# Side-chain edits in a minibinder against a hydrogenase maturation protease

The target was a hydrogenase maturation protease from Pseudomonadota.

Target sequence: MTGRGTLIVGVGNRDRGDDAVGCVVAAALAGRVPAGVACIDHDGEPLGLMACWEGAARVVLVDAVASGAAPGHIVRYDLAREPLPADVAPCSTHAVGLPQAVELARVLGRLPPAIRFIGVEGAAFDAGRGLSPPVGEAAEAVVTEILAGLG

Starting binder sequence: QEEEEERERLAEAYKEVFDILLDFREFLRSYPGEDEGIMKKEYEKYKKKLRELSRDFSKKHREILFRLYEEIYDLFRNQ

Predicted starting complex, target first:
């Protein structure tokens, strides 16, 4: 158990185009974050996410979304203070149910005291492709934002 | 394709599982617990629903699910 540390979770599938954005952000942060910060990949399965964030003091979830907004558009939710809207559409089917999982964790007192969701609108999810250009630019912006927030 | 349909069924199952857990927590919070027979029947009813919905989950994820279910129950039942 990481205890009081910060956990950055890159959610997604590394092999599915823009669905890799969370993984790309987590990989770019690895080795650049201060001591006490862990960066991991996760497929977005909500039961596993609840287990992995338990005990953390701060969590940042980074994932691709598919809501019809312009590719590379970034949405941000402070989950300590607001629910994740039910109509936020994570690209991974494994992340379906995340809004309900967050609310369950909240009512059970198991939600980290600081937890944020950063969503990046994807354009293309075809296998074997890297990030589309606007999603790649958004990923760089998210990396910068997270590093600035760490200190 | 059949693989796509299986992914859609799994996604729906996760959504329903979390809805069931929230419903169960609400039942426990609102029910005074004066009739242990009713409580036991509702516990088994919710558990059966979760078992059916999670049949295609991995063994690891089913274990996490049912541990969480028991923790919810224990939290509200003083057991």
């Amino acid at each position: 158990m990481t205890g009081r540390g910060t956990l950055i979770v890159g959610v997604g599938n590394r092999d599915r185009g823009d669905d890799a954005v969370g993984c790309v952000v987590a990989a770019a942060l690895a080795g650049r974050v201060p001591a006490g910060v862990a960066c991991i990949d996760h497929d977005g399965e909500p039961l596993g996410l609840m287990a992995c964030w338990e005990g953390a003091a701060r969590v940042v979830l980074v994932d691709a979304v598919a809501s019809g907004a312009a590719p590379g558009h970034i949405v941000r939710y402070d989950l300590a203070r607001e629910p994740l809207p039910a109509d936020v559409a994570p690209c991974s089917t494994h992340a379906v149910g995340l809004p309900q999982a967050v609310e369950l964790a909240r009512v059970l007192g198991r939600l980290p005291p600081a937890i944020r969701f950063i969503g990046v609108e994807g354009a293309a999810f075809d296998a074997g492709r890297g990030l589309s250009p606007p999603v790649g630019e958004a990923a760089e912006a998210v990396v910068t934002e997270i590093l600035a927030g760490l200190g | 394709q059949e693989e796509e349909e299986e992914r859609e069924r799994l996604a729906e199952a996760y959504k329903e599982v979390f809805d069931i857990l929230l419903d169960f927590r609400e039942f426990l919070r609102s029910y005074p617990g004066e009739d242990e027979g009713i409580m036991k029947k509702e516990y088994e009813k919710y558990k059966k629903k979760l078992r059916e919905l999670s049949r295609d989950f991995s063994k690891k994820h089913r274990e996490i699910l049912f541990r969480l279910y028991e923790e919810i129950y224990d939290l509200f039942r003083n057991q």

All structures, and all gains, losses and ties reported here, were computational estimates rather than measurements.

## 1. Leu21Trp and Glu71Gln

The predicted binding outlook for Leu21Trp with Glu71Gln was negative. In the baseline, binder Leu21 in helix 1 lay against target Leu104, and Glu71 in helix 3 formed a salt bridge with target Arg110. The edited binder could not be placed reliably, so its contacts were unknown. Tryptophan may have been too bulky, and glutamine removed the charge needed for the bridge.

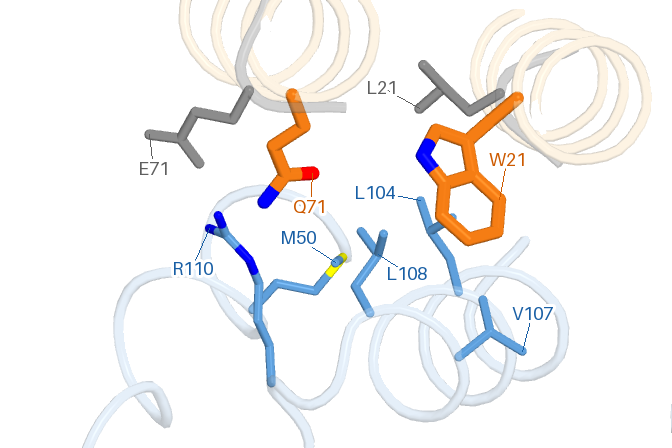
Leu21Trp and Glu71Gln overlaid on the baseline pose near target Leu104 and Arg110, with old side chains gray, new ones orange and target residues blue. These views use one predicted model apiece and draw its polar contacts as dashes; the text goes by what most predictions agree on, which may be fewer bonds.

## 2. Leu22Tyr and Glu71Arg

Relative to the baseline, Leu22Tyr with Glu71Arg was predicted to bind worse. Binder Leu22 in helix 1 had also touched target Leu104. No dependable complex emerged, but arginine at 71 would have replaced attraction to target Arg110 with repulsion. The tyrosine's contribution could not be separated from this.

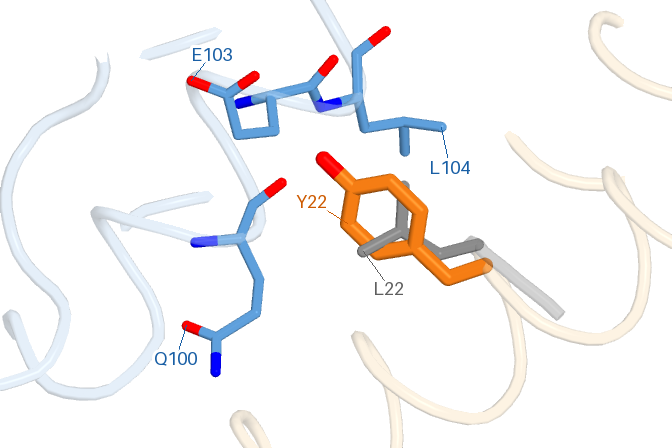
Leu22Tyr superimposed on the baseline pose, with target Gln100, Glu103 and Leu104.

## 3. Leu65Met, Glu71Asp and Leu75Tyr

Checked in silico, Leu65Met, Glu71Asp and Leu75Tyr looked like a downgrade. In binder helix 3, Leu65 had rested on target Leu47, while Leu75 only grazed target Leu108. The new arrangement was uncertain. Aspartate kept the charge at 71 but may have been too short to reach target Arg110.

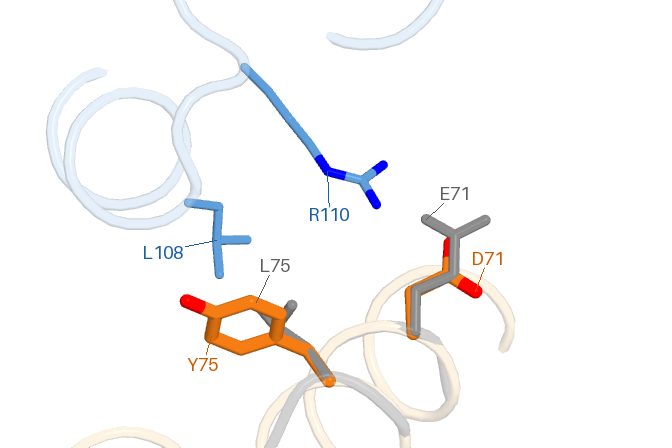
Leu75Tyr and Glu71Asp overlaid on the baseline pose beside target Leu108 and Arg110.

## 4. Lys15Leu and His61Asn

For Lys15Leu with His61Asn, the computed binding outlook was strongly positive, and this design became the baseline. Binder Lys15 in helix 1 had merely brushed target Val96, Gly97 and Gln100, whereas leucine settled against Gln100. In helix 3, Asn61 maintained the histidine's contact with target Glu45.

Elsewhere, binder Leu22 gained contact with target Val107, Arg25 with target Leu108, and Ile64 with target Ala51, although binder Phe18 left target Met50. Removing a charge beside a largely nonpolar surface may have improved the fit, but neither edit was tested alone.

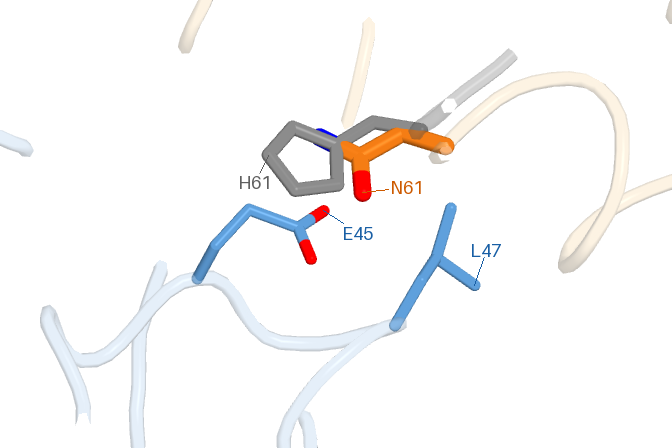
His61Asn beside target Glu45 and Leu47.

## 5. Ala11Gly and Phe18Gln

Against the new baseline, Ala11Gly with Phe18Gln was expected to bind far worse, and no credible pose was found. In binder helix 1, Ala11 had touched target Val96, and Phe18 had nestled among target Pro46, Leu47, Gln100, Ala101 and Leu104. Polar glutamine was probably a poor replacement for a ring in this hydrophobic site, and glycine may also have loosened the helix.

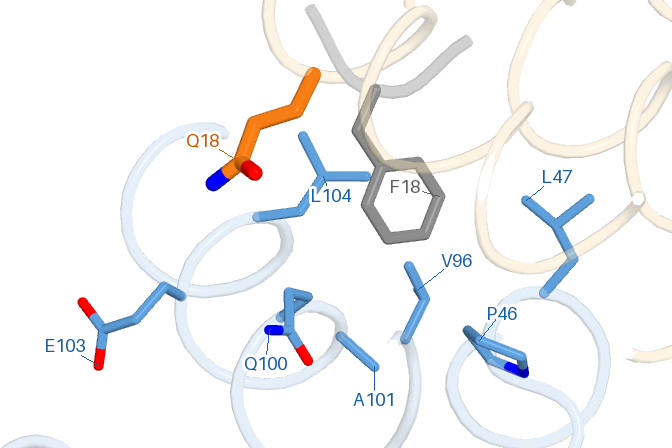
Phe18Gln superimposed on the baseline pose among target Pro46, Leu47, Gln100, Ala101 and Leu104.

## 6. Tyr14Phe, Leu68Val and Leu75Ile

In modelling, Tyr14Phe, Leu68Val and Leu75Ile appeared to be a large downgrade. Binder Tyr14 in helix 1 had hydrogen-bonded to target Glu45 and lain against Pro46 and Leu47. Binder Leu68 in helix 3 had met target Leu108 and Arg110, while Leu75 had no persistent partner. The pose became unreliable, plausibly because phenylalanine lacked the bonding hydroxyl and valine had less reach.

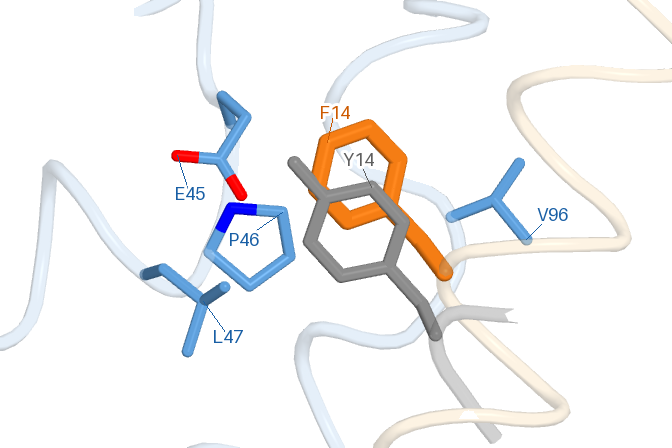
Tyr14Phe with target Glu45, Pro46 and Leu47.

## 7. Leu65Gln and Ile72Lys

The predicted outlook for Leu65Gln with Ile72Lys was strongly negative. These helix 3 residues had covered target Leu47 and Leu108, respectively. No convincing complex formed, perhaps because burying an amide and a charge against leucines would cost hydration without supplying polar partners.

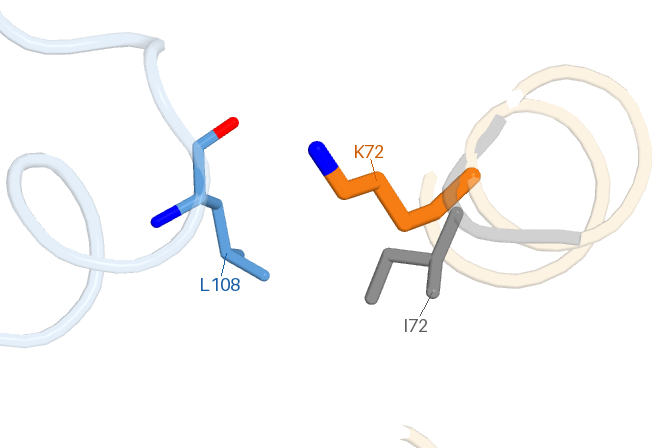
Ile72Lys overlaid on the baseline pose next to target Leu108.

## 8. Leu15Glu and Leu22Ala

Compared with the baseline, Leu15Glu with Leu22Ala was predicted to bind much more weakly. Binder Glu15 only skimmed target Gln100, where leucine had sat firmly. Binder Ala22 lost the contacts with target Leu104 and Val107. Both changes suggested that this face of helix 1 needed nonpolar bulk.

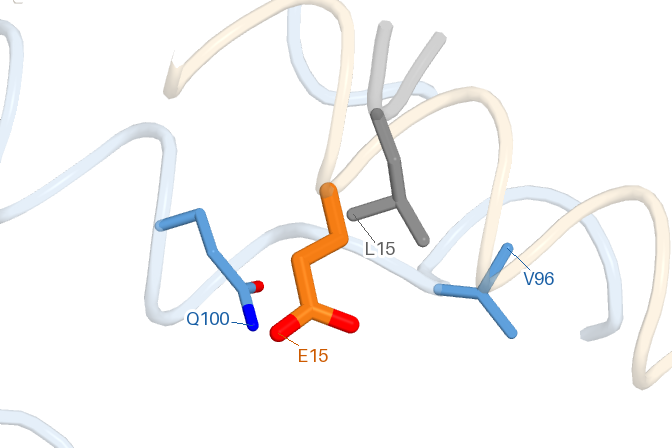
Leu15Glu near target Val96 and Gln100.

## 9. Arg7Ile, Asn61Asp and Ile64Val

Evaluated computationally, Arg7Ile, Asn61Asp and Ile64Val looked like a major setback. Binder Arg7 in helix 1 had contacted target Thr93, Asn61 had adjoined target Glu45, and Ile64 had spanned target Leu47 and Ala51. Although the new pose was unresolved, aspartate would have brought a like charge near Glu45, and valine offered less hydrophobic surface.

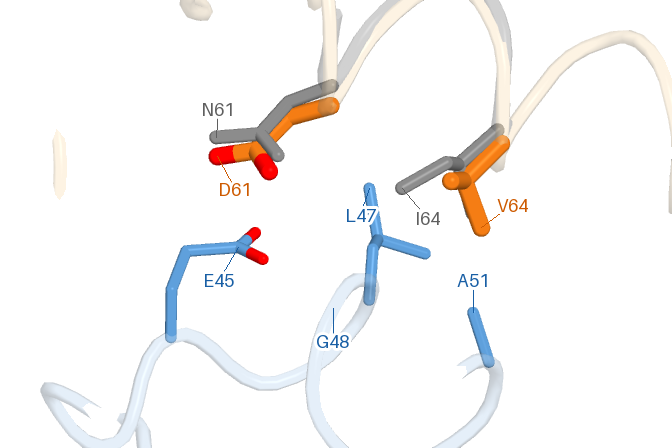
Ile64Val and Asn61Asp superimposed on the baseline pose near target Glu45, Leu47 and Ala51.

## 10. Phe57Met, Leu68Gln and Glu71Gln

The modelled binding outlook for Phe57Met, Leu68Gln and Glu71Gln was very poor, with no trustworthy placement. Binder Phe57, in a loop, had leaned on target Leu47. Glutamine at 68 would have put a polar group against target Leu108. Neutralizing binder Glu71 removed a like charge near target Glu54, but also forfeited the salt bridge to Arg110.

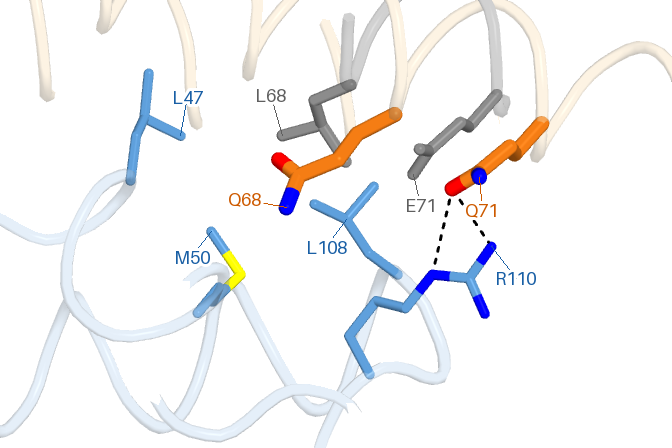
Leu68Gln and Glu71Gln with target Met50, Leu108 and Arg110.

## 11. Asn61Gln, Ile64Glu and Leu68Met

Relative to the baseline, Asn61Gln, Ile64Glu and Leu68Met were expected to bind worse. Binder Gln61 stayed against target Glu45, and Met68 kept target Leu108 while exchanging Arg110 for Met50. Binder Glu64 retained target Ala51 but lost Leu47, as did the unedited binder Leu65. Uncovering Leu47 may have outweighed a new salt bridge between binder Arg67 and target Glu54.

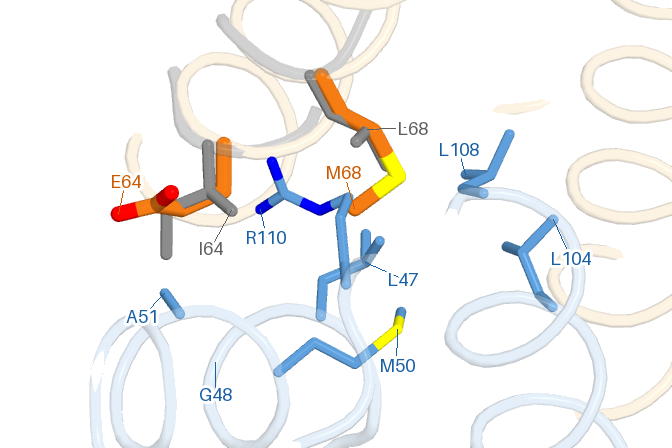
Leu68Met and Ile64Glu among target Leu47, Met50, Ala51 and Leu108.

## 12. Arg7Asn, Asn61Tyr and Arg67Leu

In silico, Arg7Asn, Asn61Tyr and Arg67Leu looked like a severe downgrade, and the binder's position was indeterminate. Binder Arg7 had touched target Thr93, and Arg67 in helix 3 had only lightly met target Ala51. Tyrosine at 61 may have crowded target Glu45, though the earlier contacts did not identify a cause.

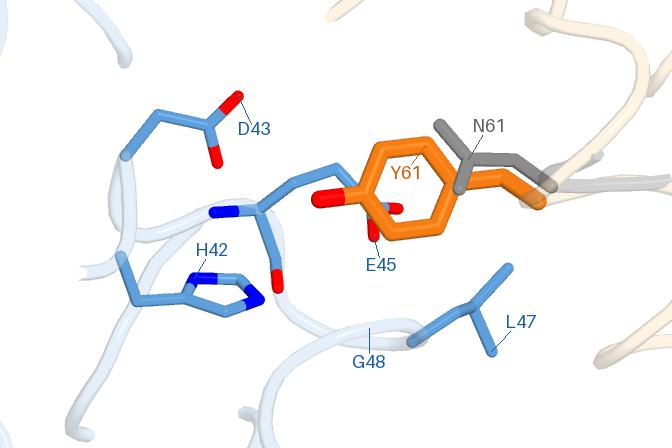
Asn61Tyr overlaid on the baseline pose near target Asp43, Glu45 and Leu47.

## 13. Tyr14Phe, Arg67Met and Ile72Trp

The computed outlook for Tyr14Phe, Arg67Met and Ile72Trp was sharply negative, without a reliable pose. Phenylalanine at binder position 14 again could not hydrogen-bond to target Glu45. Tryptophan may have overfilled the space Ile72 had occupied against target Leu108, while Arg67 had little contact to lose.

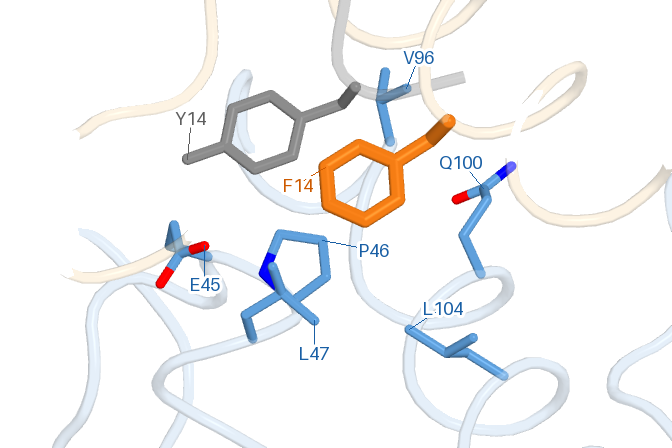
Tyr14Phe shown with target Glu45, Pro46, Leu47 and Val96.

## 14. Leu22Phe, Ile64Met and Leu75Lys

Compared with the baseline, Leu22Phe, Ile64Met and Leu75Lys were predicted to bind far better, and all were carried forward. Binder Phe22 kept target Leu104 and exchanged Val107 for Glu103. Met64 preserved the contacts with target Leu47 and Ala51. Lys75 reached target Leu108, presumably through its aliphatic stem, where leucine had made no lasting contact.

Binder Asn61 now hydrogen-bonded to target Glu45 and touched Leu47. Against these gains, binder Arg25 lost a hydrogen bond to the backbone of target Val107 and its contact with Leu108, and binder Arg67 approached the like-charged target Arg110. The aromatic ring and flexible side chains may have fitted the surface more closely, but no single edit could be credited.

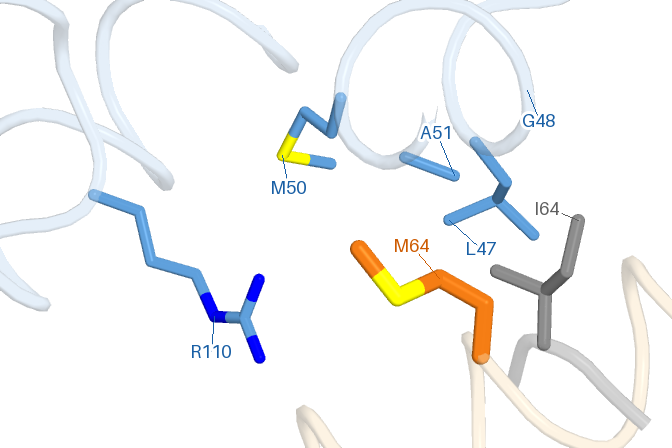
Ile64Met beside target Leu47, Met50 and Ala51.

## 15. Glu2Ser, Glu8Lys and Tyr14Asn

Checked computationally, Glu2Ser, Glu8Lys and Tyr14Asn looked about even with the new baseline and were not retained. In binder helix 1, position 2 stayed clear of the target, while Lys8 gained contact with target Thr93. Asn14 gave up the ring's packing against target Glu45, Pro46 and Leu47 but kept the hydrogen bond to Glu45. That bond may therefore have mattered more than the ring, although Lys8 could have compensated.

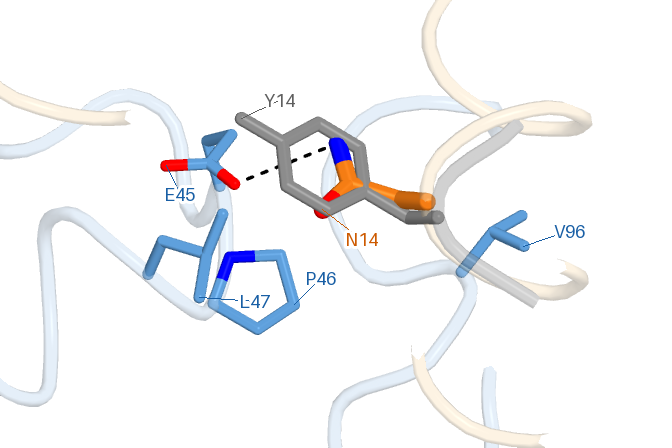
Tyr14Asn near target Glu45, Pro46 and Leu47.

## 16. Met64Ala, Arg67Trp and Glu71Ile

For Met64Ala, Arg67Trp and Glu71Ile, the predicted binding outlook was strongly negative. Binder Ala64 kept target Leu47 but lost Ala51. Trp67 lay against target Ala51 and Glu54, and Ile71 against target Leu108 and Arg110, but the salt bridges to Glu54 and Arg110 were gone. Binder Asn61 also lost its hydrogen bond to target Glu45. Nonpolar contact apparently did not replace these polar interactions.

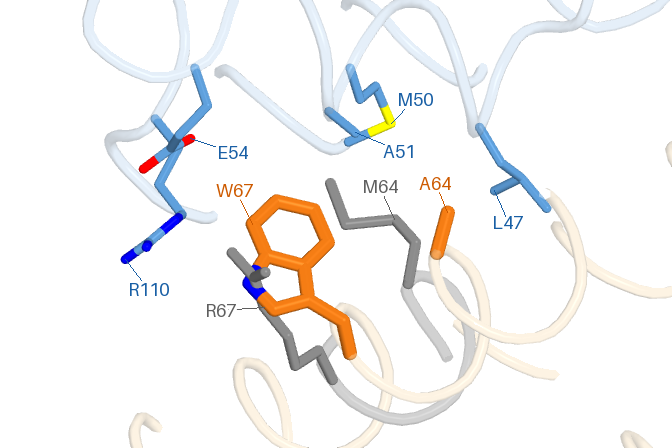
Arg67Trp and Met64Ala with target Leu47, Ala51, Glu54 and Arg110.

## 17. Arg7Lys, Leu21Gly and Phe22Ala

Relative to the baseline, Arg7Lys, Leu21Gly and Phe22Ala were expected to bind far worse, and no well-defined complex resulted. Lysine preserved the positive charge that binder Arg7 had held near target Arg16. Alanine removed the ring that had covered target Glu103 and Leu104. Binder Leu21 had scarcely reached Leu104, but glycine there may have destabilized helix 1.

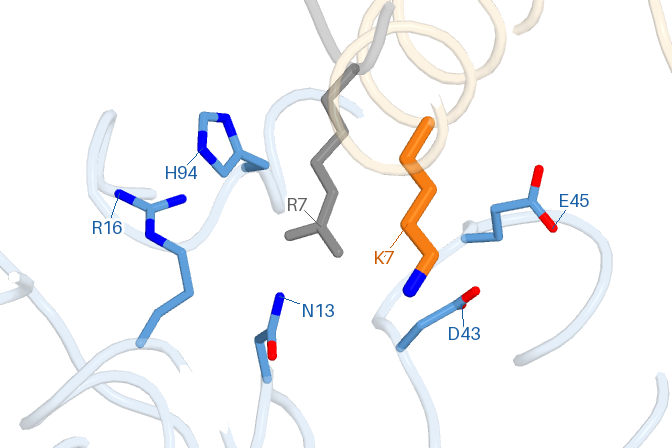
Arg7Lys superimposed on the baseline pose near target Arg16, Asp43 and His94.

## 18. Ala11Ser, Tyr14Phe and Glu71Gln

In modelling, Ala11Ser, Tyr14Phe and Glu71Gln amounted to a large downgrade. Binder Ser11 kept target Val96 and hydrogen-bonded to the backbone of Thr93. Gln71 formed hydrogen bonds to target Arg110 and the Leu108 backbone, and binder Lys75 gained one to the backbone of target Val107. However, Phe14 lost both the hydrogen bond to target Glu45 and the contact with Pro46, and the Arg110 salt bridge disappeared. The new bonds seemed insufficient to offset those losses.

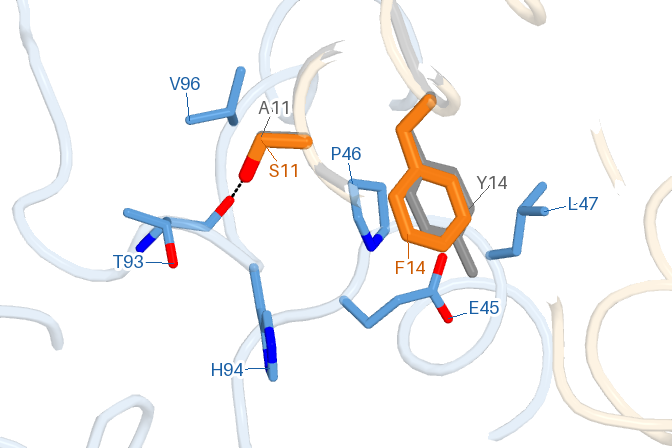
Tyr14Phe and Ala11Ser with target Glu45, Pro46, Thr93 and Val96.

## The final design and the target's preferences

Design 14 was the best overall, with a confidently modelled interface and far better predicted binding than the start. It carried Lys15Leu, Leu22Phe, His61Asn, Ile64Met and Leu75Lys.

Final binder sequence: QEEEEERERLAEAYLEVFDILFDFREFLRSYPGEDEGIMKKEYEKYKKKLRELSRDFSKKNREMLFRLYEEIYDKFRNQ

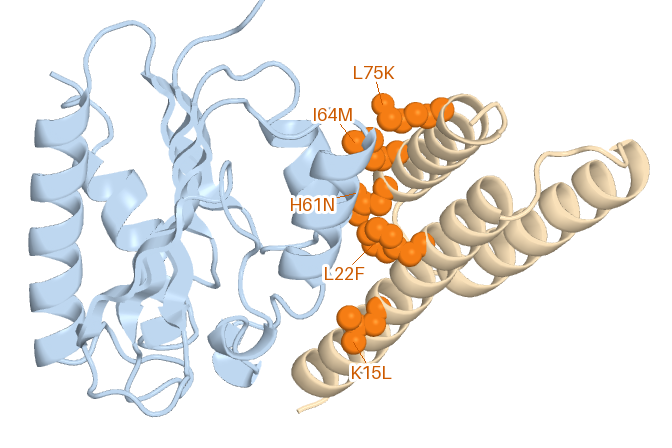
The final complex, with the target pale blue, the binder pale orange and the side chains that differ from the start as orange spheres.

Because edits were always combined, the preferences at individual positions remained inferences. The predictions favored hydrophobic coverage of the target's helices. In binder helix 1, Phe18 sat among target Pro46, Ala101 and Leu104, flanked by Leu15 on target Val96 and Phe22 on target Leu104. Binder Phe57 and Met64 covered target Leu47, while Leu68, Ile72 and the long side chain of Lys75 gathered around target Leu108.

Around this core, the predictions favored specific polar partners: hydrogen-bond donors at binder positions 14 and 61 for target Glu45, glutamate at 71 for target Arg110, and, less certainly, arginine at 67 for target Glu54. They disfavored designs that shrank or added polarity to the hydrophobic core, placed tryptophan at 21 or 72, put phenylalanine at 14, or replaced Glu71.